The target was the bacterial exodeoxyribonuclease 7 small subunit.

Target sequence (residues cited without a prefix): MAESDANADIASMSFEQALQELEKIVESLEQGNVELEKSIGYYERGEKLRDHCQKLLGAAEAKVEKIRLNADGKPAGTEPLDPE

Starting antibody Fv (heavy chain H: and light chain L:, each numbered sequentially): VH: EVQLVESGGGLVQPGGSLRLSCAASGFSFSVSYMNWVRQAPGKGLEWVGEIEVPTRSPTTHYAESVKGRFTISRDDSKNSLYLQMNSLKTEDTAVYYCARKLPLWMLLSSNPRYEDPWGQGTTVTVSS VL: DIVMTQTPLSLSVTPGQPASISCKSSQSLVYFQGINLLNWVLQKPGQSPQRLIYEASNRDSGVPDRFSGSGSGTDFTLKISRVEAEDVGVYYCMQSLSLLTFGQGTKLEIK

In silico complex, binder last:
């Protein structure tokens, strides 16, 4: 279990660190010689980095929404991003 | 360089079956969503279906006009996409193209200019 | 699901004159960080489709700079600053935010 946590480092990344990791994955995949098993691993890591980025942005959006509610006194709707 | 080559088209009678292939090269096929798109004579482009990446089961999606008759599959060890067409109708007559769609998270990279070429297509004619 | 509506469906242009094609989507095409997942595709007579513009405004390699894409959200425009004979064909907008959908096409002809 512990040695298979190749993506455990993601939870502690800043938004900028997560984007840098995404760029590294894209660069590796663009070389075109990535073995199938490695490509699957890169895809899984890419999705986890995306989810982490969405989590960080969600927290920022909640903070902005709280400020807006305090000013207006009524709830404001937000449309979620398409998660695809 | 990214390339997509469609094959397997031909003349078939209504009610018949045909299997199309798409050979892919120059990109990481296993992280790409793959699509079939068709164009009937004198008509516009029409989406047929999509198959997701292997890590997502892979799930398939179909246009209502082909659901239950067409099946999309992929073989990631051969960089190949397939379209099995059963119970063919004259309305299925078209040039069939395969098309790549990158996962949206890859678009967050500040780096890429992604080639997304179209192949030459393969012609399916359904006629008595 | 996402309906793409192009106008006009047919356009006849004198060589050297500008052309403009509109594409409207039934839903916002904005992805994370403001990326608009709208593409412009040209199909010249007797040829396969070829992508011209990706992410609403980025020209593909080899596409002349007389082609420009603009817009965001649900409203997009393709402009050709000076139409040339080789620009003849059918132009499609296509969204890639969700399952692919296409506009009806705009046939560009030379007067």
């Amino acid at each position: 279990m512990a040695e298979s946590d190749a993506n455990a480092d993601i939870a502690s990344m800043s938004f900028e660190q997560a984007l840098q990791e995404l760029e590294k994955i894209v660069e590796s995949l663009e070389q075109g010689n990535v073995e199938l098993e490695k490509s699957i691993g890169y895809y899984e890591r890419g999705e986890k980095l995306r989810d982490h980025c969405q989590k960080l942005l969600g927290a920022a959006e909640a903070k902005v929404e709280k400020i807006r509610l305090n000013a207006d006194g009524k709830p404001a709707g937000t449309e979620p991003l398409d998660p695809e | 360089e990214v390339q997509l080559v469609e094959s397997g088209g031909g003349l078939v009678q209504p009610g018949g079956s045909l299997r199309l292939s798409c050979a892919a090269s120059g990109f990481s096929f296993s992280v790409s969503y793959m699509n079939w798109v068709r164009q009937a004579p004198g008509k516009g482009l029409e989406w047929v279906g999509e198959i997701e990446v292997p890590t997502r089961s892979p799930t398939t999606h179909y246009a209502e006009s082909v659901k239950g008759r067409f099946t999309i599959s992929r073989d990631d060890s051969k960089n190949s996409l397939y379209l099995q067409m059963n119970s063919l109708k004259t309305e299925d007559t078209a040039v069939y193209y395969c098309a790549r769609k990158l996962p949206l998270w890859m678009l967050l990279s500040s780096n890429p200019r992604y080639e997304d070429p179209w192949g030459q297509g393969t012609t399916v004619t359904v006629s008595s | 699901d996402i309906v793409m509506t192009q106008t006009p469906l047919s356009l006849s242009v004198t060589p050297g004159q500008p052309a403009s094609i509109s594409c409207k989507s039934s839903q916002s095409l904005v992805y994370f960080q403001g990326i608009n997942l709208l593409n412009w595709v040209l199909q010249k007579p007797g040829q396969s489709p070829q992508r011209l513009i990706y992410e609403a405004s980025n020209r593909d390699s080899g596409v002349p700079d007389r082609f420009s894409g603009s817009g965001s959200g649900t409203d997009f425009t393709l402009k050709i600053s000076r139409v040339e004979a080789e620009d003849v064909g059918v132009y499609y907008c296509m969204q890639s935010l969700s399952l692919l959908t296409f506009g009806q096409g705009t046939k560009l002809e030379i007067k």

Every structure and every verdict on binding here came from a computational prediction, and none was measured.

## Variant 1: H:T55A

H:T55, in CDR-H2, lay against target residues I40 and Y43. Shortening it to alanine was predicted to stabilize the complex greatly, and the substitution was carried forward. H:A55 kept both contacts, while H:P54 now reached L36 and I40, and H:Y33 settled against Y43. The smaller side chain probably let its neighbors fit more closely to this helix.

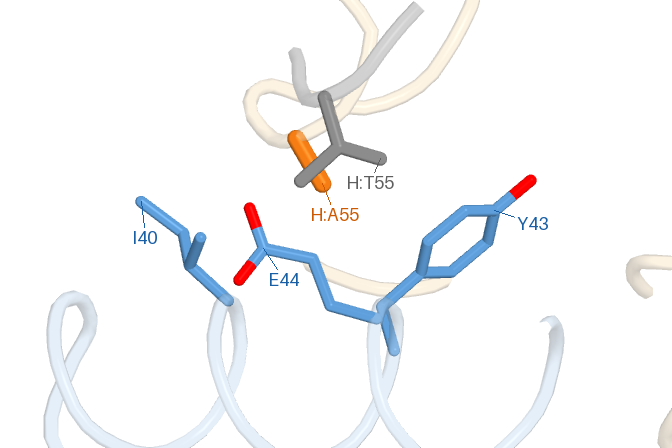
H:T55A beside I40, Y43 and E44, with the old side chain gray, the new one orange and target residues blue. The close-ups each come from a single predicted structure, whose polar contacts are dashed; some don't hold up in repeat predictions, and the text doesn't count them.

## Variant 2: H:R56N

Asparagine replaced the adjacent H:R56, which rested on Y43 and formed a salt bridge with E47. The calculation strongly disfavored this against the best design so far. H:N56 only grazed E16, the binder shifted, and contacts from H:S28 to L29, H:V31 to Y43 and H:P54 to I40 disappeared. Arginine's long reach may have helped hold the binder in position.

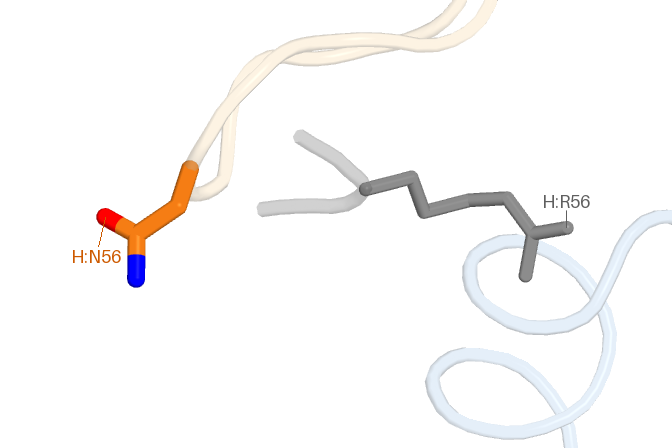
H:R56N, with the old binder laid onto the new pose and no target residue near enough to draw.

## Variant 3: H:W105S

In CDR-H3, serine replaced H:W105, which touched L22, I25, Y43, G46, E47 and R50. The substitution was predicted to destabilize the complex severely. The binder could not be placed with confidence, so its new contacts were unknown. Serine was presumably far too small to cover the surface that the indole ring had spanned.

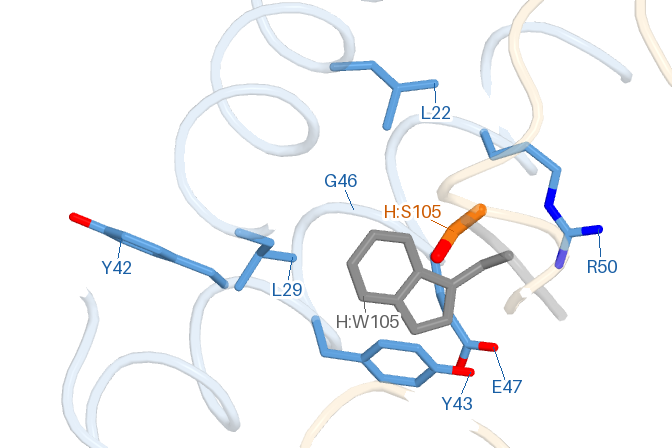
H:W105S among target residues including L22, Y43, G46 and R50.

## Variant 4: H:S30I/H:S109K

Two serines changed together: H:S30 in CDR-H1, hydrogen-bonded to S39, and H:S109 in CDR-H3, which touched V26. The pair was disfavored, leaving variant 1 the best design so far. H:I30 traded the hydrogen bond for contact with L36 and I40, which H:P54 lost, so the isoleucine may have competed for an occupied patch. H:K109 found no stable partner, although H:N111 gained a hydrogen bond to E30. Either substitution could have been responsible.

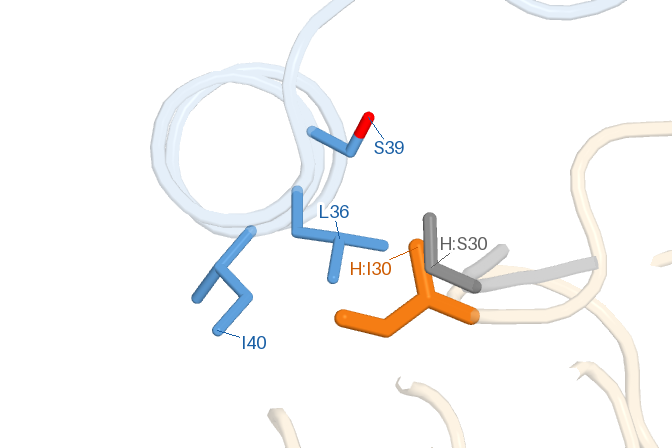
H:S30I beside L36, S39 and I40.

## Variant 5: H:V53P/H:P58Y

Within CDR-H2, H:V53 leaned on Y43, whereas H:P58 had no consistent target contact. Changing them to proline and tyrosine was favored by the calculation, and both substitutions were kept. H:P53 still met Y43, H:Y58 merely brushed L36, and H:R56 lost its salt bridge to E47, suggesting that the bridge was dispensable. These contacts did not explain the gain, though relocating a proline might have improved the loop's shape.

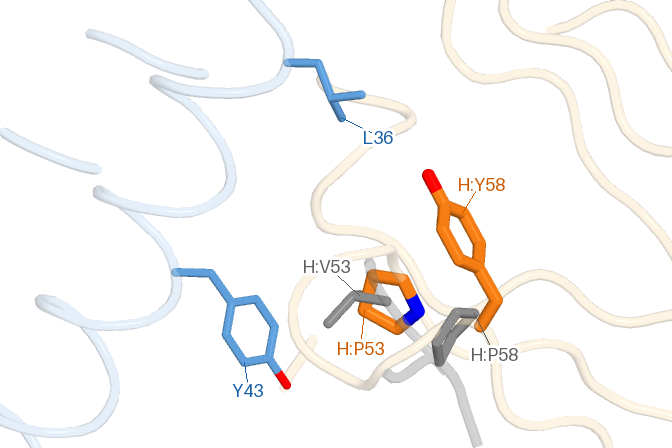
H:V53P/H:P58Y with L36 and Y43.

## Variant 6: H:P112Y/H:R113K

In CDR-H3, H:P112 had no regular partner on the target, and H:R113 only skimmed E30. Their replacement by tyrosine and lysine was predicted to stabilize the complex relative to variant 5, making this the best design so far. H:K113 lay against E30, forming a salt bridge and a backbone hydrogen bond. H:Y112 lightly touched V26 and E30, and H:N111 gained a hydrogen bond to E23. Since the charge was unchanged, better loop geometry was a plausible cause, but neither substitution could be credited alone.

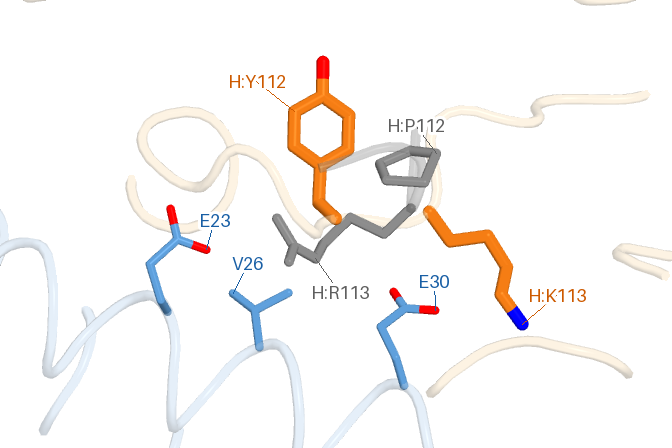
H:P112Y/H:R113K near E23, V26 and E30.

## Variant 7: H:P103F/L:Q33A

This variant altered H:P103 in CDR-H3, which sat against Y43, and L:Q33 in CDR-L1, which grazed F15. It was strongly disfavored relative to variant 6. H:F103 scarcely reached Y43, L:A33 had no lasting contact, and the hydrogen bonds from H:N111 to E27 and H:K113 to E30 were lost. Removing the rigid proline may have disturbed CDR-H3, although the light-chain substitution could also have contributed.

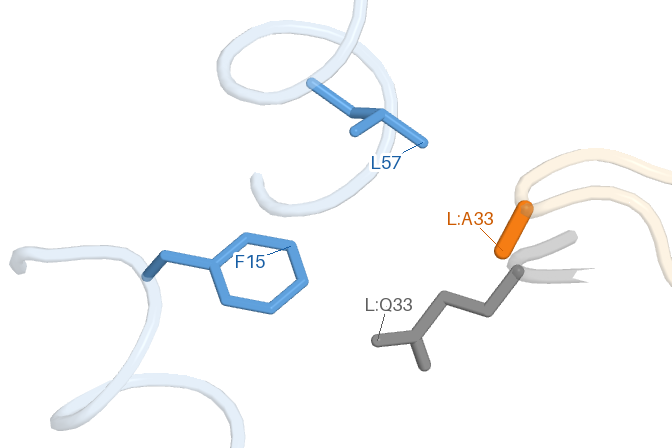
L:Q33A near F15 and L57.

## Variant 8: H:V31L/H:S109Y

Larger residues replaced H:V31, which touched L29 and Y43 from CDR-H1, and H:S109, which by now hydrogen-bonded to E23 as well as touching V26. A large destabilization was predicted. H:L31 added S39 and Y42 to its contacts, and H:Y109 lay against E23 and V26. However, the hydrogen bonds to E23 from H:S109 and the H:S110 backbone were gone. The added packing apparently could not make up for the disruption.

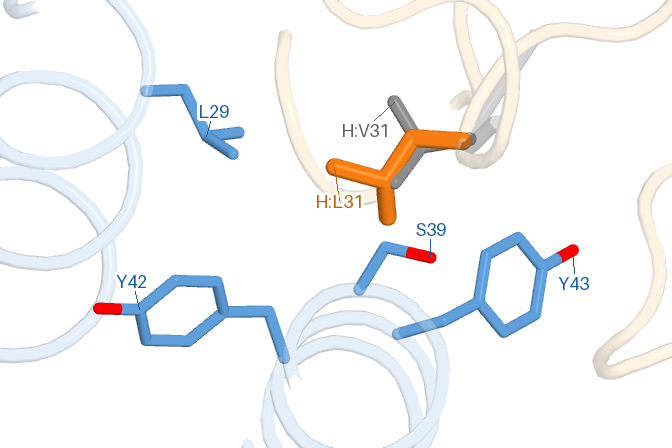
H:V31L among L29, S39, Y42 and Y43.

## Variant 9: H:W105Y

Tyrosine, a smaller aromatic residue, replaced H:W105 amid L22, I25, Y43, G46, E47 and R50. The calculation disfavored it heavily. H:Y105 retained every partner except I25, but the binder moved, H:N111 lost its bond to E27, and H:K113 lost its packing and backbone bond with E30. Aromatic character alone seemed insufficient, and the indole's size and shape probably mattered.

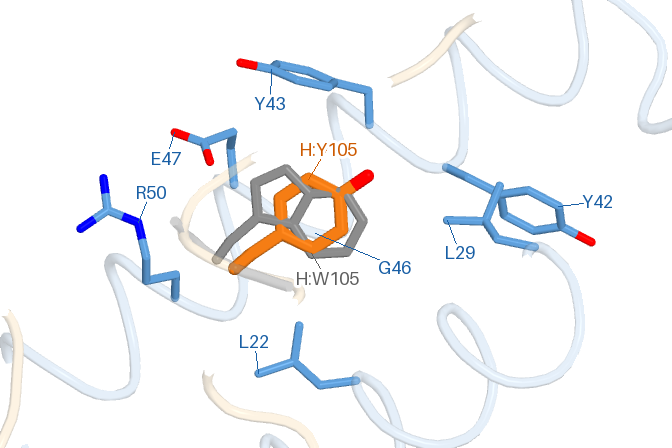
H:W105Y with target residues including L22, Y43, E47 and R50.

## Variant 10: H:K101T/H:Y112N

Both substitutions fell in CDR-H3, where H:K101 made no persistent target contact and H:Y112 brushed V26 and E30. Together they were predicted to destabilize the complex. The new residues engaged the target as little as the old ones, yet H:S109, the H:S110 backbone and H:N111 all lost hydrogen bonds to E23. One or both positions may have supported the loop's conformation indirectly.

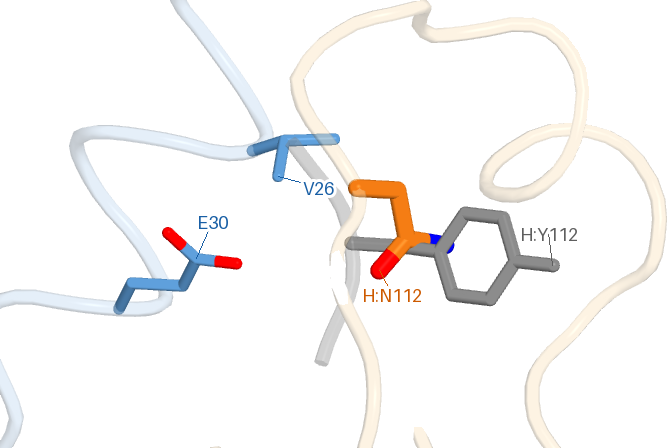
H:Y112N beside V26 and E30.

## Variant 11: H:V31Y/H:W105Q

Tyrosine took the place of H:V31 against L29 and Y43, and glutamine that of H:W105 in the site around L22, I25 and G46. This combination was strongly disfavored. H:Y31 added Y42. H:Q105 hydrogen-bonded to the Y43 backbone and touched G46, E47 and R50, but no longer L22 or I25. Lost hydrophobic coverage would fit the earlier tryptophan replacements, though the two effects were not separated here.

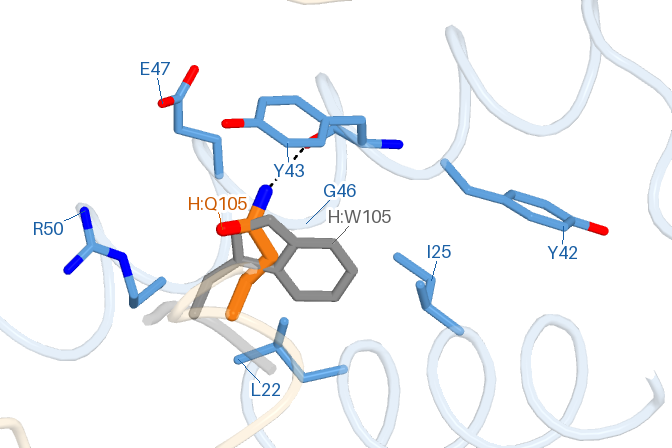
H:W105Q amid target residues including L22, I25, Y43 and G46.

## Variant 12: H:W105L

Leucine was next to replace H:W105, whose contacts stretched from L22 and I25 across to R50. The predicted complex was much less stable. H:L105 reached only Y43, G46 and E47, and the binder shifted, separating H:S28 and H:V31 from L29 and breaking the bond between H:S30 and S39. A hydrophobic side chain apparently also needed enough breadth to span the site.

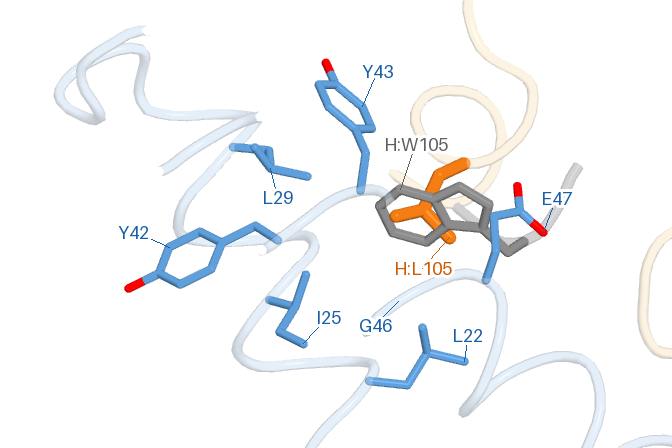
H:W105L near target residues including L22, I25, Y43 and E47.

## Variant 13: H:S109K

Lysine, this time on its own, replaced H:S109, which hydrogen-bonded to E23 and touched V26. The calculation disfavored the substitution. H:K109 rested against E23 without forming a salt bridge, while the H:S110 backbone lost its bond to E23 and H:N111 its bonds to E23 and E27. A small hydroxyl group seemed to suit this acidic patch better than a long, positively charged side chain, consistent with variant 4.

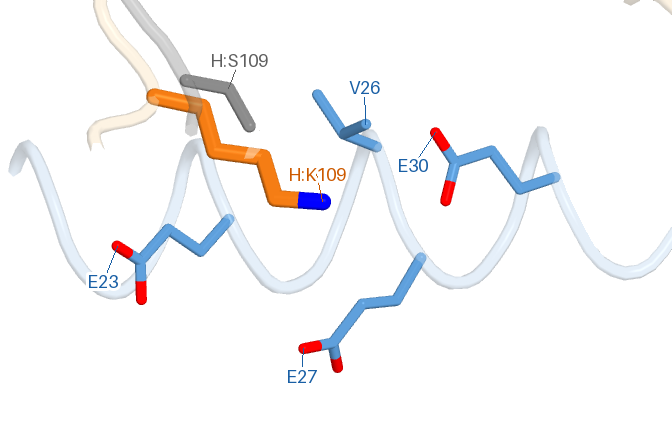
H:S109K beside E23, V26, E27 and E30.

## Variant 14: H:V31F/H:L104E

H:V31, in contact with L29 and Y43, became phenylalanine, and H:L104, which grazed R50 from CDR-H3, became glutamate. The pair was predicted to destabilize the complex. H:F31 added I25, S39 and Y42, H:E104 formed a salt bridge with R50, and H:R56 regained its bridge to E47. Meanwhile, packing was lost between H:Y33 and Y43, H:M106 and V26, and H:K113 and E30. The local gains may have come at the expense of the wider fit.

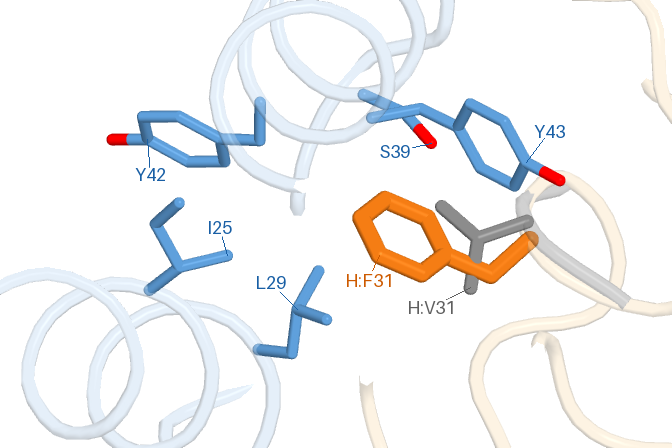
H:V31F among I25, L29, S39, Y42 and Y43.

## Variant 15: H:Y33T/H:P103M

Both replaced residues pressed against Y43, and H:Y33, in CDR-H1, also hydrogen-bonded to it. The variant was disfavored by a wide margin. H:M103 still touched Y43, but H:T33 had no dependable contact. Farther away, H:S109 and H:N111 lost their bonds to E23, and H:K113 its salt bridge to E30. A looser hold on Y43, a more flexible CDR-H3, or both could have accounted for the result.

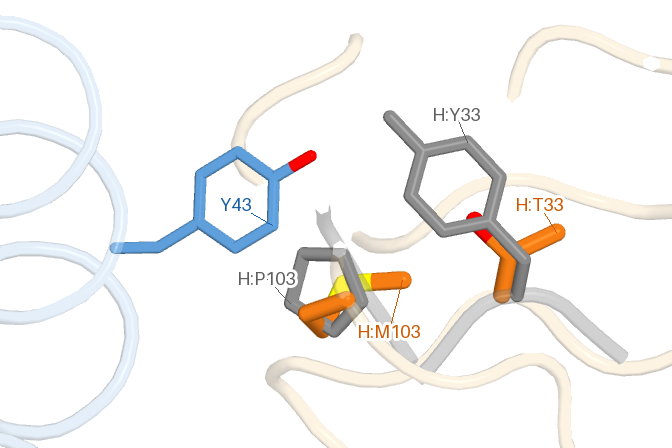
H:Y33T/H:P103M around Y43.

## Variant 16: H:V31W/H:M106F

Aromatic residues replaced H:V31, next to L29 and Y43, and H:M106, which touched V26 from CDR-H3. They were predicted to destabilize the complex greatly. H:W31 kept both partners and hydrogen-bonded to the L29 backbone, while H:F106 touched V26 and L29. However, H:S28 left L29, H:Y33 lost its packing with Y43, and H:N111 its bond to E27. Two bulky rings near L29 may have crowded their neighbors.

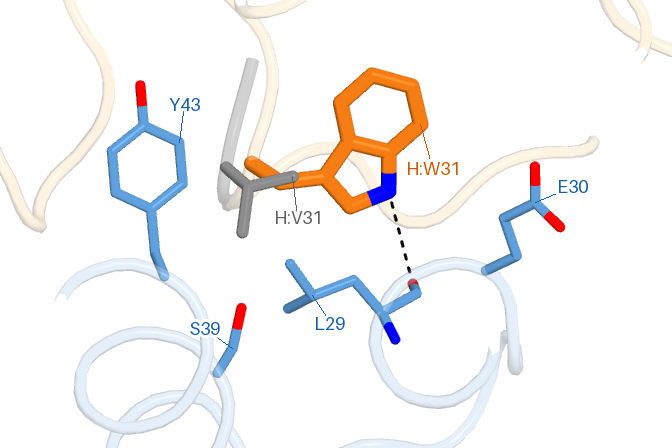
H:V31W beside L29, E30, S39 and Y43.

## The final design

Variant 6 was the best overall, and the calculation strongly favored it over the start. It carried H:V53P/H:T55A/H:P58Y/H:P112Y/H:R113K.

Final sequence: VH: EVQLVESGGGLVQPGGSLRLSCAASGFSFSVSYMNWVRQAPGKGLEWVGEIEPPARSYTTHYAESVKGRFTISRDDSKNSLYLQMNSLKTEDTAVYYCARKLPLWMLLSSNYKYEDPWGQGTTVTVSS VL: DIVMTQTPLSLSVTPGQPASISCKSSQSLVYFQGINLLNWVLQKPGQSPQRLIYEASNRDSGVPDRFSGSGSGTDFTLKISRVEAEDVGVYYCMQSLSLLTFGQGTKLEIK

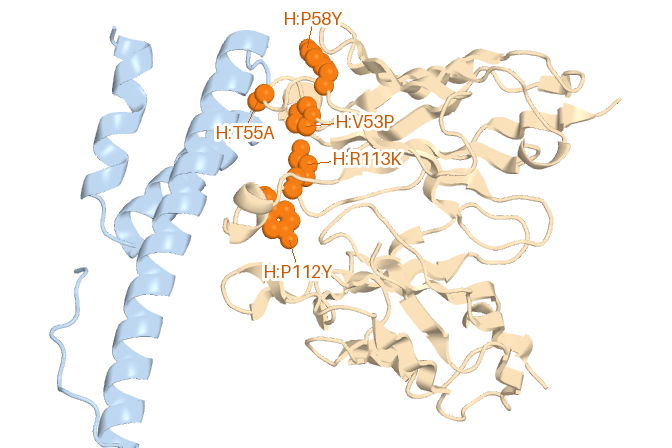
The final complex, with the target pale blue, the binder pale orange and side chains that differ from the start as orange spheres.

The predictions favored a binder anchored by H:W105, whose broad ring linked L22 and I25 to the helical surface from Y43 to R50. Every variant that replaced it was strongly disfavored. Around Y43, they favored the small H:A55 and the long H:R56, alongside H:V31, H:Y33, H:P53 and H:P103. H:P54 covered L36 and I40, and L:F32 covered C53, Q54 and L57, although neither was varied.

Along the acidic face formed by E23, E27 and E30, the preferred arrangement was a hydrogen-bond network from the small polar residues H:S109, H:S110 and H:N111, with the positive H:K113 meeting E30.

The calculations argued against a long or bulky replacement for H:S109. They also cautioned against enlarging H:V31 or replacing H:Y33 or H:P103, though that evidence came only from paired substitutions. Extra contacts at one position were generally not favored when the surrounding packing and hydrogen bonds gave way.